# Sequence changes in an antibody Fv against an archaeal DsrH-like protein

The starting design was an antibody Fv modelled against a DsrH-like protein from Archaea, with both chains gathered around a target helix.

Target: MNGGELLDDSENTTRDVFLLTKPPKSDRAKICLRLAALSKNAILYLAGDGVYNLLGDAIEALPSARIFACKEDLEARGVQPGRIAETHCDFYDILVEEMMLDGNRIYTF

Starting design: VH: QVQLKESGPGLVAPSQSLSITCTVSGFDLSKKLMSWIRQPPGKGLEWLGVIGGRGYTKYNSAFLSRLSISKDNSKSQVFLKMNSLQTDDTAIYYCVRWIGPRDRVWGAGTTVTVSS VL: DVLMTQTPLSLPVSLGDQASISCRSSQSLQNVLEDLFREWYLQKPGQSPQLLIYKLSNRASGVPDRFSGSGSGTDFTLKINRVEAEDLGLYYCFQILQGTFTFGGGTKLEIK

Backbone model:
């Protein structure tokens, strides 16, 4: 509740939702992580080869982003989420609900 | 195993309200998208609306003024309410679990007939 | 609102024929997100719809390899390589675009 009023904070809390499907060191992954780092209210969804980004240091530099990772994709690739990512078998249910919220901006990579 | 069971009134008079309950088992409703879909006799599938795990809803704009979807996670139930029924609201009404891109689980459907 | 145009509305075939059904969305995000939620369903007489294809081109469990999905942009297509009697019924395309769920109008696959 810091910095915002409680009456209606949707205008001041616009969420930037980033879906990242490309592996680290790809241009799309680098751009995605840079944009997420600049966002005041970022949510990062990792699917497909995007889950490999959890193995690098760049993702740890996202000071305010929540990070969701697809459980099936992690398991298929042998990637551990560590402490920084929430792992969900309901990943797409959560992502679609984000798309239902007015004011969220959706970026895909 | 996931199961969905719709329970509705069967016959409804015009201008009255419809209430249908979908009782679910085999999964945590607090984490799943649930949709209501209907199929009028001899016609195609019509999406009515969806409720997310966090409770946010989105409705087909054609029904927005008279449709309400809600749920009770503790009872594992999803509810459809539709006001101002007319005869063209006669249909089979389905609740459907959406669980990402792999699986859809459909209820058997409940027939609602709107007739004098 | 997003409209989906599904063609043809009726598709008479002989058993063993190839069948092709197309859907066109009135809008496209032109990104990977929309492909993740493009699907095909088969509704056999007296049954609830059953998922055939998800994520544009992946077959659901138990679906024979004679079914395939493809597409890009505004268009996506279901093909059935050698139609069998069990394939007859109503086919629907489906997508989620910006949180809106949309079905195509349906295609009746039937014997000539």
């Amino acid at each position: 509740m810091n910095g915002g009023e409680l009456l209606d904070d949707s205008e001041n809390t616009t969420r930037d939702v980033f879906l990242l499907t490309k592996p680290p060191k790809s241009d799309r992954a680098k751009i995605c992580l840079r944009l997420a780092a600049l966002s005041k209210n970022a949510i990062l969804y990792l699917a497909g080869d995007g889950v490999y980004n959890l193995l690098g240091d760049a993702i740890e530099a996202l000071p305010s982003a929540r990070i969701f990772a697809c459980k099936e994709d992690l398991e298929a690739r042998g990637v551990q989420p560590g402490r920084i990512a929430e792992t969900h078998c309901d990943f797409y249910d959560i992502l679609v609900e984000e798309m239902m919220l007015d004011g969220n901006r959706i970026y895909t990579f | 195993q996931v199961q969905l069971k719709e329970s509705g009134p069967g016959l409804v008079a015009p201008s009255q309200s419809l209430s249908i309950t979908c009782t679910v088992s085999g999964f945590d409703l607090s984490k799943k998208l649930m949709s209501w879909i209907r199929q009028p006799p001899g016609k195609g599938l019509e999406w009515l609306g969806v409720i997310g795990g966090r409770g946010y809803t989105k409705y087909n704009s054609a029904f927005l003024s008279r449709l309400s979807i809600s749920k009770d996670n503790s009872k594992s139930q999803v509810f459809l309410k539709m006001n101002s029924l007319q005869t063209d609201d006669t249909a089979i009404y389905y609740c459907v679990r959406w669980i990402g891109p792999r699986d859809r689980v459909w209820g058997a459907g409940t027939t609602v007939t709107v007739s004098s | 609102d997003v409209l989906m145009t599904q063609t043809p509305l009726s598709l008479p075939v002989s058993l063993g024929d190839q069948a092709s059904i197309s859907c066109r969305s009135s809008q496209s995000l032109q990104n990977v997100l929309e492909d993740l939620f493009r699907e095909w369903y088969l509704q056999k007489p007296g049954q609830s719809p059953q998922l055939l294809i998800y994520k544009l081109s992946n077959r659901a469990s138990g679906v024979p390899d004679r079914f395939s999905g493809s597409g890009s942009g505004t268009d996506f297509t279901l093909k059935i390589n050698r139609v069998e009697a069990e394939d007859l019924g109503l086919y629907y395309c489906f997508q989620i675009l910006q949180g809106t769920f949309t079905f195509g109008g349906g295609t009746k696959l039937e014997i000539k």

All structures and binding outcomes here were computed, not measured. Numbering runs sequentially along each chain rather than following an antibody scheme.

The heavy chain covered the helix's acidic side. Its CDR-H2 backbone hydrogen-bonded to target Glu97, its Arg54 formed salt bridges with target Glu97 and Glu98, and its Leu33 rested on target Asp93 and Val96. Light-chain Phe37 lay against a hydrophobic patch of target Tyr92, Val96 and Met99, while other CDR-L1 residues reached the strand carrying target Thr108.

Each trial modified the best design so far, called the parent sequence.

## Trial 1: heavy-chain Tyr56 to Arg; light-chain Phe37 to Val

These changes were predicted to make a far poorer binder than the parent sequence. Heavy-chain Arg56 still touched target Leu101 but lost Glu97, and light-chain Val37 fell short of the hydrophobic patch. Either loss could have been responsible.

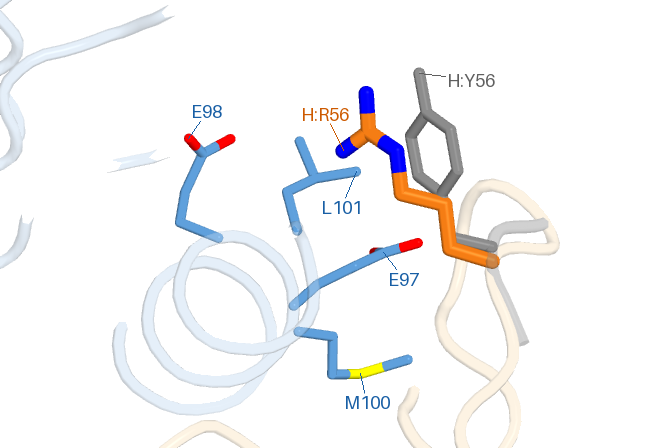
Heavy-chain Tyr56 (old side chain, gray) to Arg (new, orange), with target Glu97 and Leu101 (blue). Only one of the repeated predictions is pictured each time, with dashes for its possible hydrogen bonds; a bond that most other predictions lack is treated as absent in the text.

## Trial 2: light-chain Leu36 to Tyr

The Tyr36 form was modelled to grip about as tightly as the parent sequence and was not kept. Leucine had grazed target Leu19 and Tyr92; tyrosine settled against Tyr92 without evident benefit.

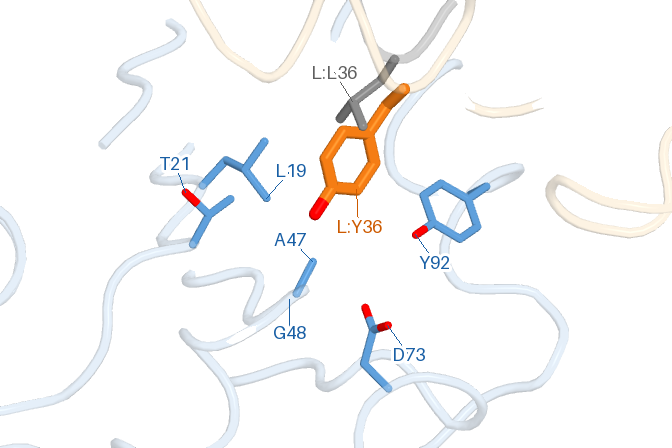
Light-chain Leu36 to Tyr, with target Leu19 and Tyr92.

## Trial 3: heavy-chain Lys31 to His and Arg54 to Tyr

Predicted binding was roughly a tie, so the parent sequence stayed. Heavy-chain His31 gained packing against target His88 and Asp90. Heavy-chain Tyr54 gave up arginine's salt bridges but kept the backbone bond to target Glu97, touched Leu7 and removed a positive charge near target Arg15. Gains and losses may have cancelled.

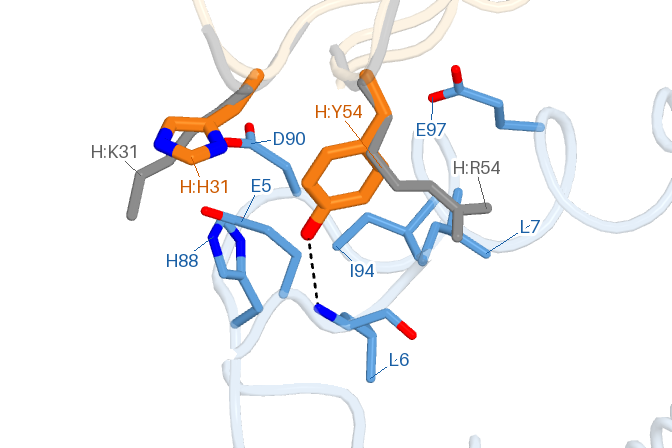
Heavy-chain Arg54 to Tyr and Lys31 to His, with target Leu7, His88, Asp90 and Glu97.

## Trial 4: heavy-chain Tyr56 to Ser; light-chain Phe37 to Ser and Phe101 to Tyr

Against the parent sequence, this set was expected to leave a much poorer binder. Heavy-chain Ser56 hydrogen-bonded to target Glu97 but lacked the ring's packing. Light-chain Ser37 lost the hydrophobic patch and light-chain Tyr101 lost target Val96, suggesting that too much nonpolar surface was left uncovered.

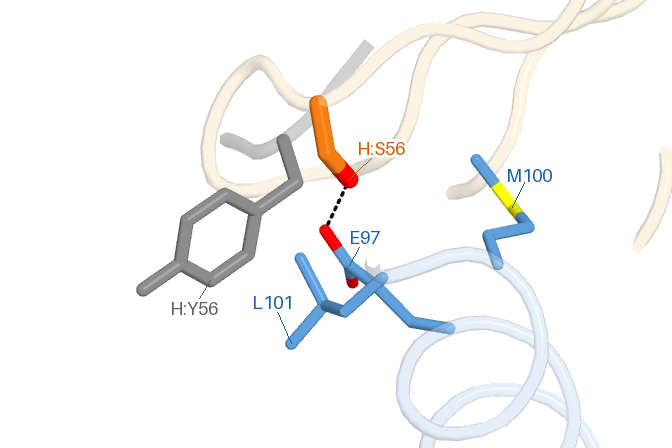
Heavy-chain Tyr56 to Ser, with target Glu97, Met100 and Leu101.

## Trial 5: heavy-chain Lys31 to Tyr and Leu33 to Arg; light-chain Asn31 to His

This form was predicted to grip far less tightly. It could not be placed reliably on the target, so its contacts were unknown. One possibility is that charged arginine fitted badly where heavy-chain Leu33 had met target Val96.

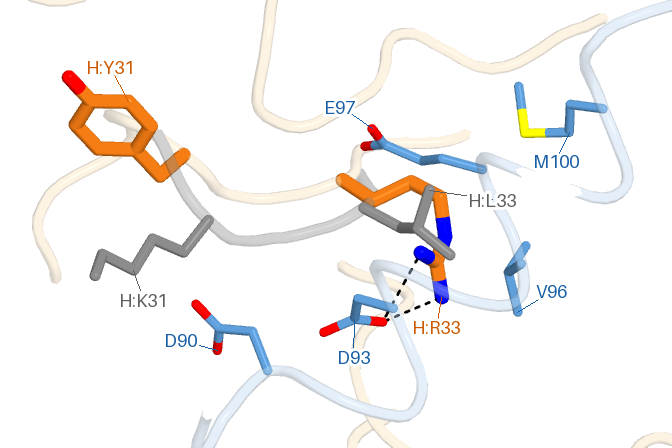
Heavy-chain Leu33 to Arg and Lys31 to Tyr, with target Asp90, Asp93 and Val96.

## Trial 6: light-chain Ala60 to Gly

Computed binding came out about even, and the parent sequence was retained. Neither residue at this CDR-L2 position made lasting contact with the target.

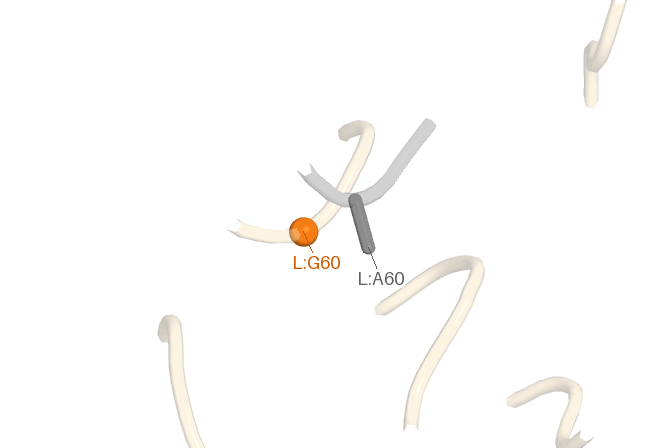
Light-chain Ala60 to Gly, with no target residue near enough to draw.

## Trial 7: heavy-chain Leu33 to Pro

This single change was predicted to give a far poorer binder. Proline still touched target Asp93 but lost Val96, and heavy-chain Gly55 and Tyr56 lost their backbone bonds to target Glu97. Proline has a shorter reach and constrains the backbone, which may have disturbed the neighbouring loop as well as its own.

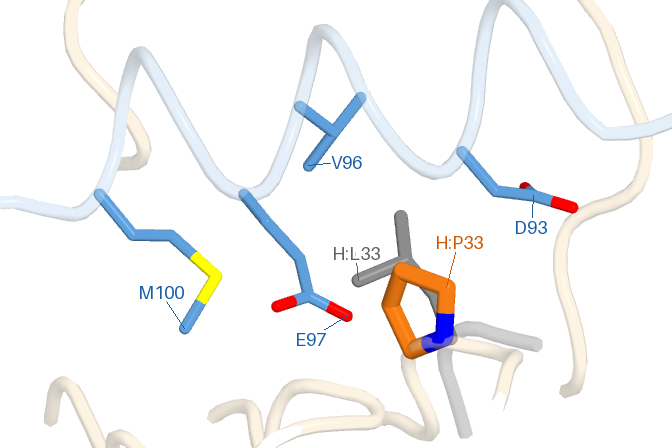
Heavy-chain Leu33 to Pro, with target Asp93, Val96 and Glu97.

## Trial 8: heavy-chain Leu33 to Pro, Gly52 to Asn and Arg54 to Ser

This form's modelled grip was far weaker than that of the parent sequence. Its placement was too uncertain to read contacts from. Proline had been damaging alone, so the result said little about the other changes.

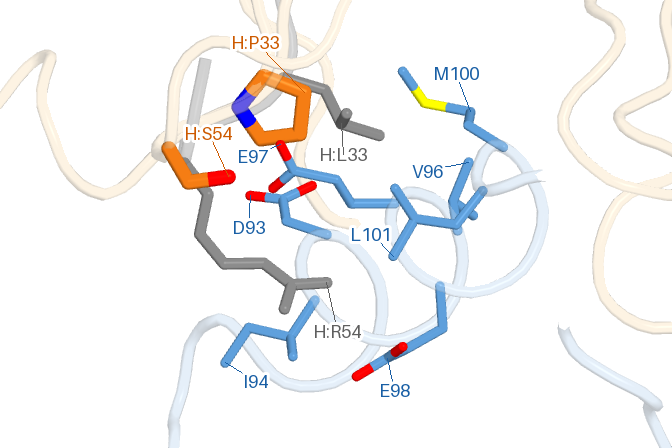
Heavy-chain Arg54 to Ser and Leu33 to Pro, overlaid on the earlier design's pose, with target Val96, Glu97 and Glu98.

## Trial 9: heavy-chain Tyr56 to His

The advantage in predicted binding went to the variant, which became the parent sequence. Histidine preserved tyrosine's contacts with target Glu97 and Leu101 and added hydrogen bonds to Asp9 and Glu97. Both it and heavy-chain Arg54 now lay against target Asp9. A compact ring with polar nitrogens probably suited this acidic edge because it could both pack and hydrogen-bond.

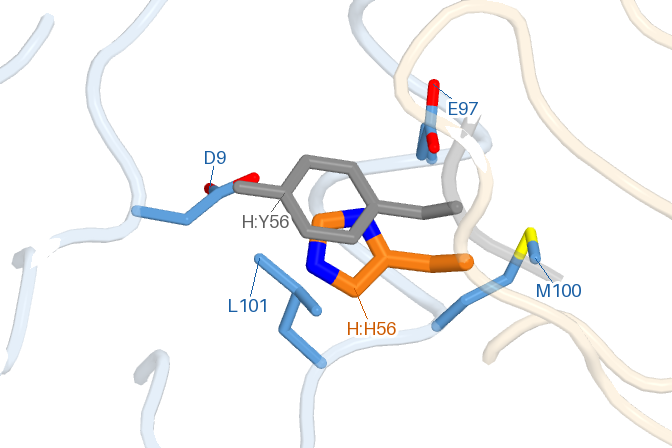
Heavy-chain Tyr56 to His, with target Asp9, Glu97 and Leu101.

## Trial 10: heavy-chain Leu33 to Met and Gly53 to Leu

The pair was predicted to leave binding essentially unchanged and was not carried forward. Flexible, nonpolar methionine kept leucine's contacts with target Asp93 and Val96 and also reached Glu97. Heavy-chain Leu53 met target Asp93 and Ile94, while heavy-chain Arg54 lost its packing against target Asp9.

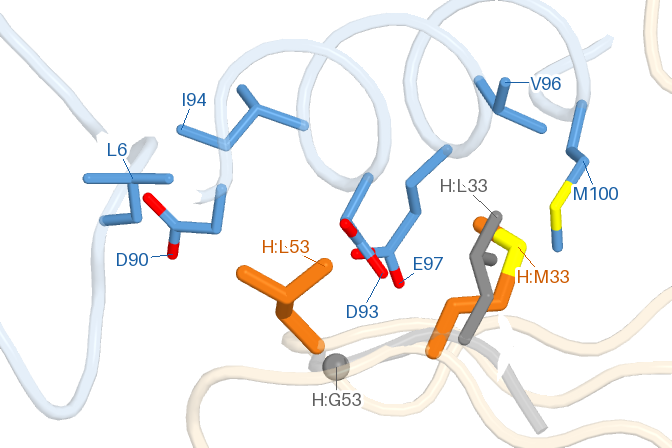
Heavy-chain Leu33 to Met and Gly53 to Leu, with target Asp93, Ile94, Val96 and Glu97.

## Trial 11: heavy-chain Gly100 to Phe; light-chain Gln30 to Asp and Val32 to Ile

This form was computed to grip more tightly and became the parent sequence. Where glycine had only brushed the helix, heavy-chain Phe100 covered target Val96 and made a backbone bond to Asp93. Light-chain Asp30 gained a hydrogen bond to target Thr108, and light-chain Ile32 traded target Thr21 for Thr108 and Phe109.

Elsewhere, light-chain Lys55 engaged target Tyr92, while losses included the salt bridge from heavy-chain Lys32 to target Asp90. Fuller coverage of helix and strand may explain the gain, but no change was isolated.

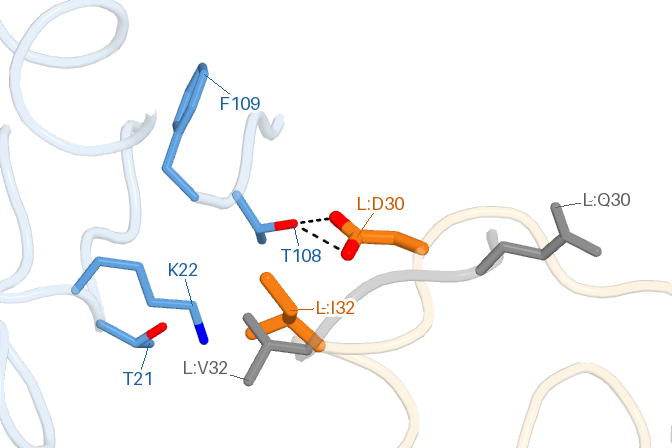
Light-chain Val32 to Ile and Gln30 to Asp, with target Thr21, Thr108 and Phe109.

## Trial 12: heavy-chain Gly52 to Asp, Gly53 to Lys and Phe100 to Leu

Predicted binding favored the parent sequence. Heavy-chain Leu100 still lay on the helix, and heavy-chain Lys53 paired with target Asp90. However, heavy-chain Asp52 put a negative charge beside target Glu97, which lost its backbone bond with heavy-chain Arg54. Repulsion there was a plausible cause.

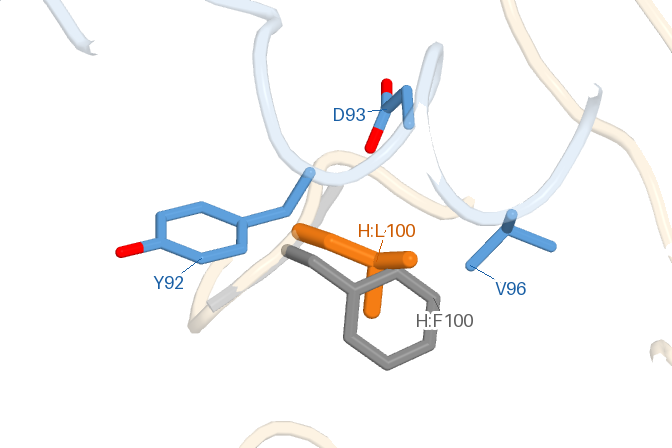
Heavy-chain Phe100 to Leu, with target Tyr92, Asp93 and Val96.

## Trial 13: light-chain Ile32 to Trp, Phe37 to Leu and Gly99 to Phe

Together these were expected to make a much poorer binder. Light-chain Trp32 left target Thr108 and Phe109 for Leu19, Thr21, Ala47 and Tyr92, and light-chain Phe99 reached target Met99. Light-chain Leu37 held no stable contact, and light-chain Lys55 lost target Tyr92. The new aromatic contacts apparently could not make up for those lost.

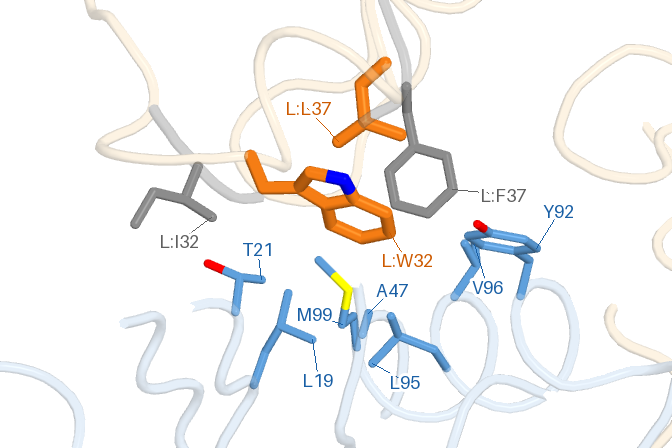
Light-chain Ile32 to Trp and Phe37 to Leu, with target Leu19, Tyr92, Val96 and Met99.

## Trial 14: heavy-chain Lys31 to Arg; light-chain Leu97 to Thr

The variant had the advantage in modelled binding and became the parent sequence. Lysine had scarcely reached target Asp90, whereas arginine, with its longer reach and broad charged tip, formed a salt bridge. Light-chain position 97 had no persistent contact before or after. The bridge was thus the likelier explanation, though neither change was tested alone.

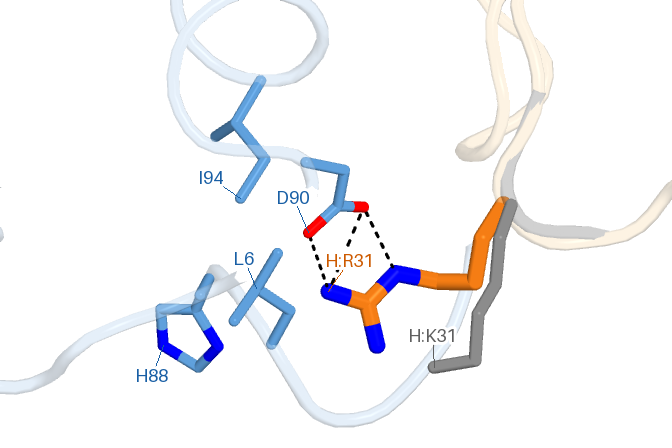
Heavy-chain Lys31 to Arg, with target His88, Asp90 and Ile94.

## Trial 15: heavy-chain Pro101 to Thr; light-chain Leu33 to Val and Phe37 to Val

Compared with the parent sequence, the prediction was a far poorer binder. Light-chain Val33 kept target Met99 but lost Ile106, and light-chain Val37 again missed the hydrophobic patch. Heavy-chain position 101 remained peripheral, but neighbouring Arg102 lost its salt bridge to target Glu72. New salt bridges from heavy-chain Lys32 to target Asp90 and Asp93 evidently did not compensate.

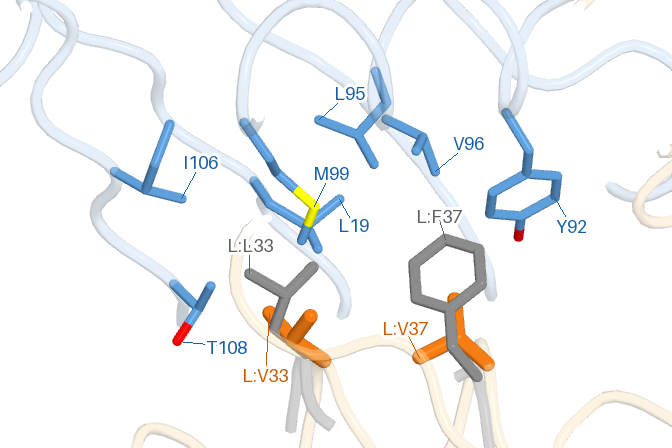
Light-chain Leu33 to Val and Phe37 to Val, with target Tyr92, Val96, Met99 and Ile106.

## Trial 16: heavy-chain Phe100 to Lys

The Lys100 form was predicted to grip less tightly and was dropped. Lysine only skimmed target Cys89, giving up the packing against Tyr92 and Val96 and the backbone bond to Asp93. Light-chain Phe37 and Phe101 also lost target Met99 and Val96, respectively. Despite the acids nearby, this spot seemed to prefer nonpolar bulk to positive charge.

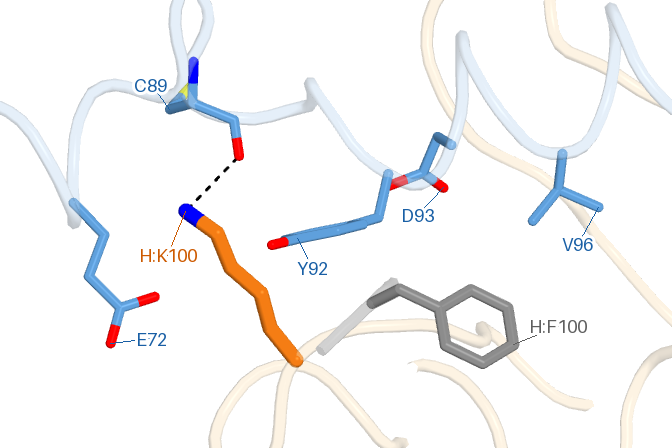
Heavy-chain Phe100 to Lys, with target Cys89, Tyr92, Asp93 and Val96.

## The final design

The best design came from trial 14: VH: QVQLKESGPGLVAPSQSLSITCTVSGFDLSRKLMSWIRQPPGKGLEWLGVIGGRGHTKYNSAFLSRLSISKDNSKSQVFLKMNSLQTDDTAIYYCVRWIFPRDRVWGAGTTVTVSS VL: DVLMTQTPLSLPVSLGDQASISCRSSQSLDNILEDLFREWYLQKPGQSPQLLIYKLSNRASGVPDRFSGSGSGTDFTLKINRVEAEDLGLYYCFQITQGTFTFGGGTKLEIK

It carried heavy-chain Lys31 to Arg, Tyr56 to His and Gly100 to Phe, with light-chain Gln30 to Asp, Val32 to Ile and Leu97 to Thr. It was predicted to bind far better than the starting design, with a confidently modelled interface.

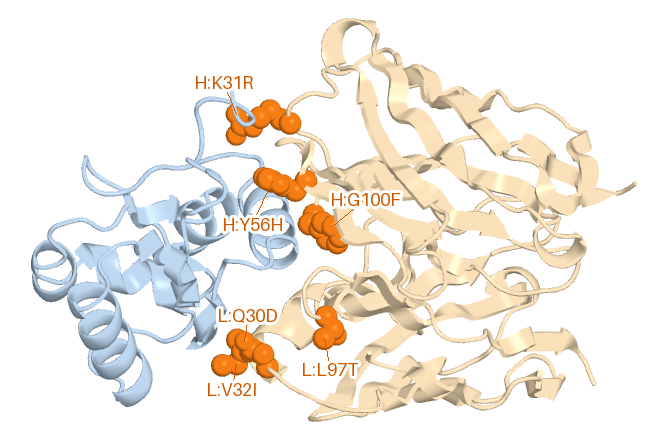
The final complex, with the target pale blue, the binder pale orange and side chains that differ from the start as orange spheres.

## What this target wants from a binder

The predictions favored nonpolar cover over target Tyr92, Val96 and Met99, supplied by heavy-chain Leu33 and Phe100 and light-chain Leu33, Phe37 and Phe101. Every variant that shrank light-chain Phe37 fared far worse, although each carried other changes too.

Around that patch, they favored polar partners for the target's acids: heavy-chain His56 for Asp9, the CDR-H2 backbone for Glu97, and probably heavy-chain Arg31 for Asp90. Light-chain Asp30 and Ile32 against target Thr108 were favored as part of a combination.

They argued against proline at heavy-chain position 33 and lysine at 100 and, less certainly, against arginine at 33 or aspartate at 52 of the same chain. Extra contacts at the rim did not reliably help, and none rescued a variant that uncovered the hydrophobic patch.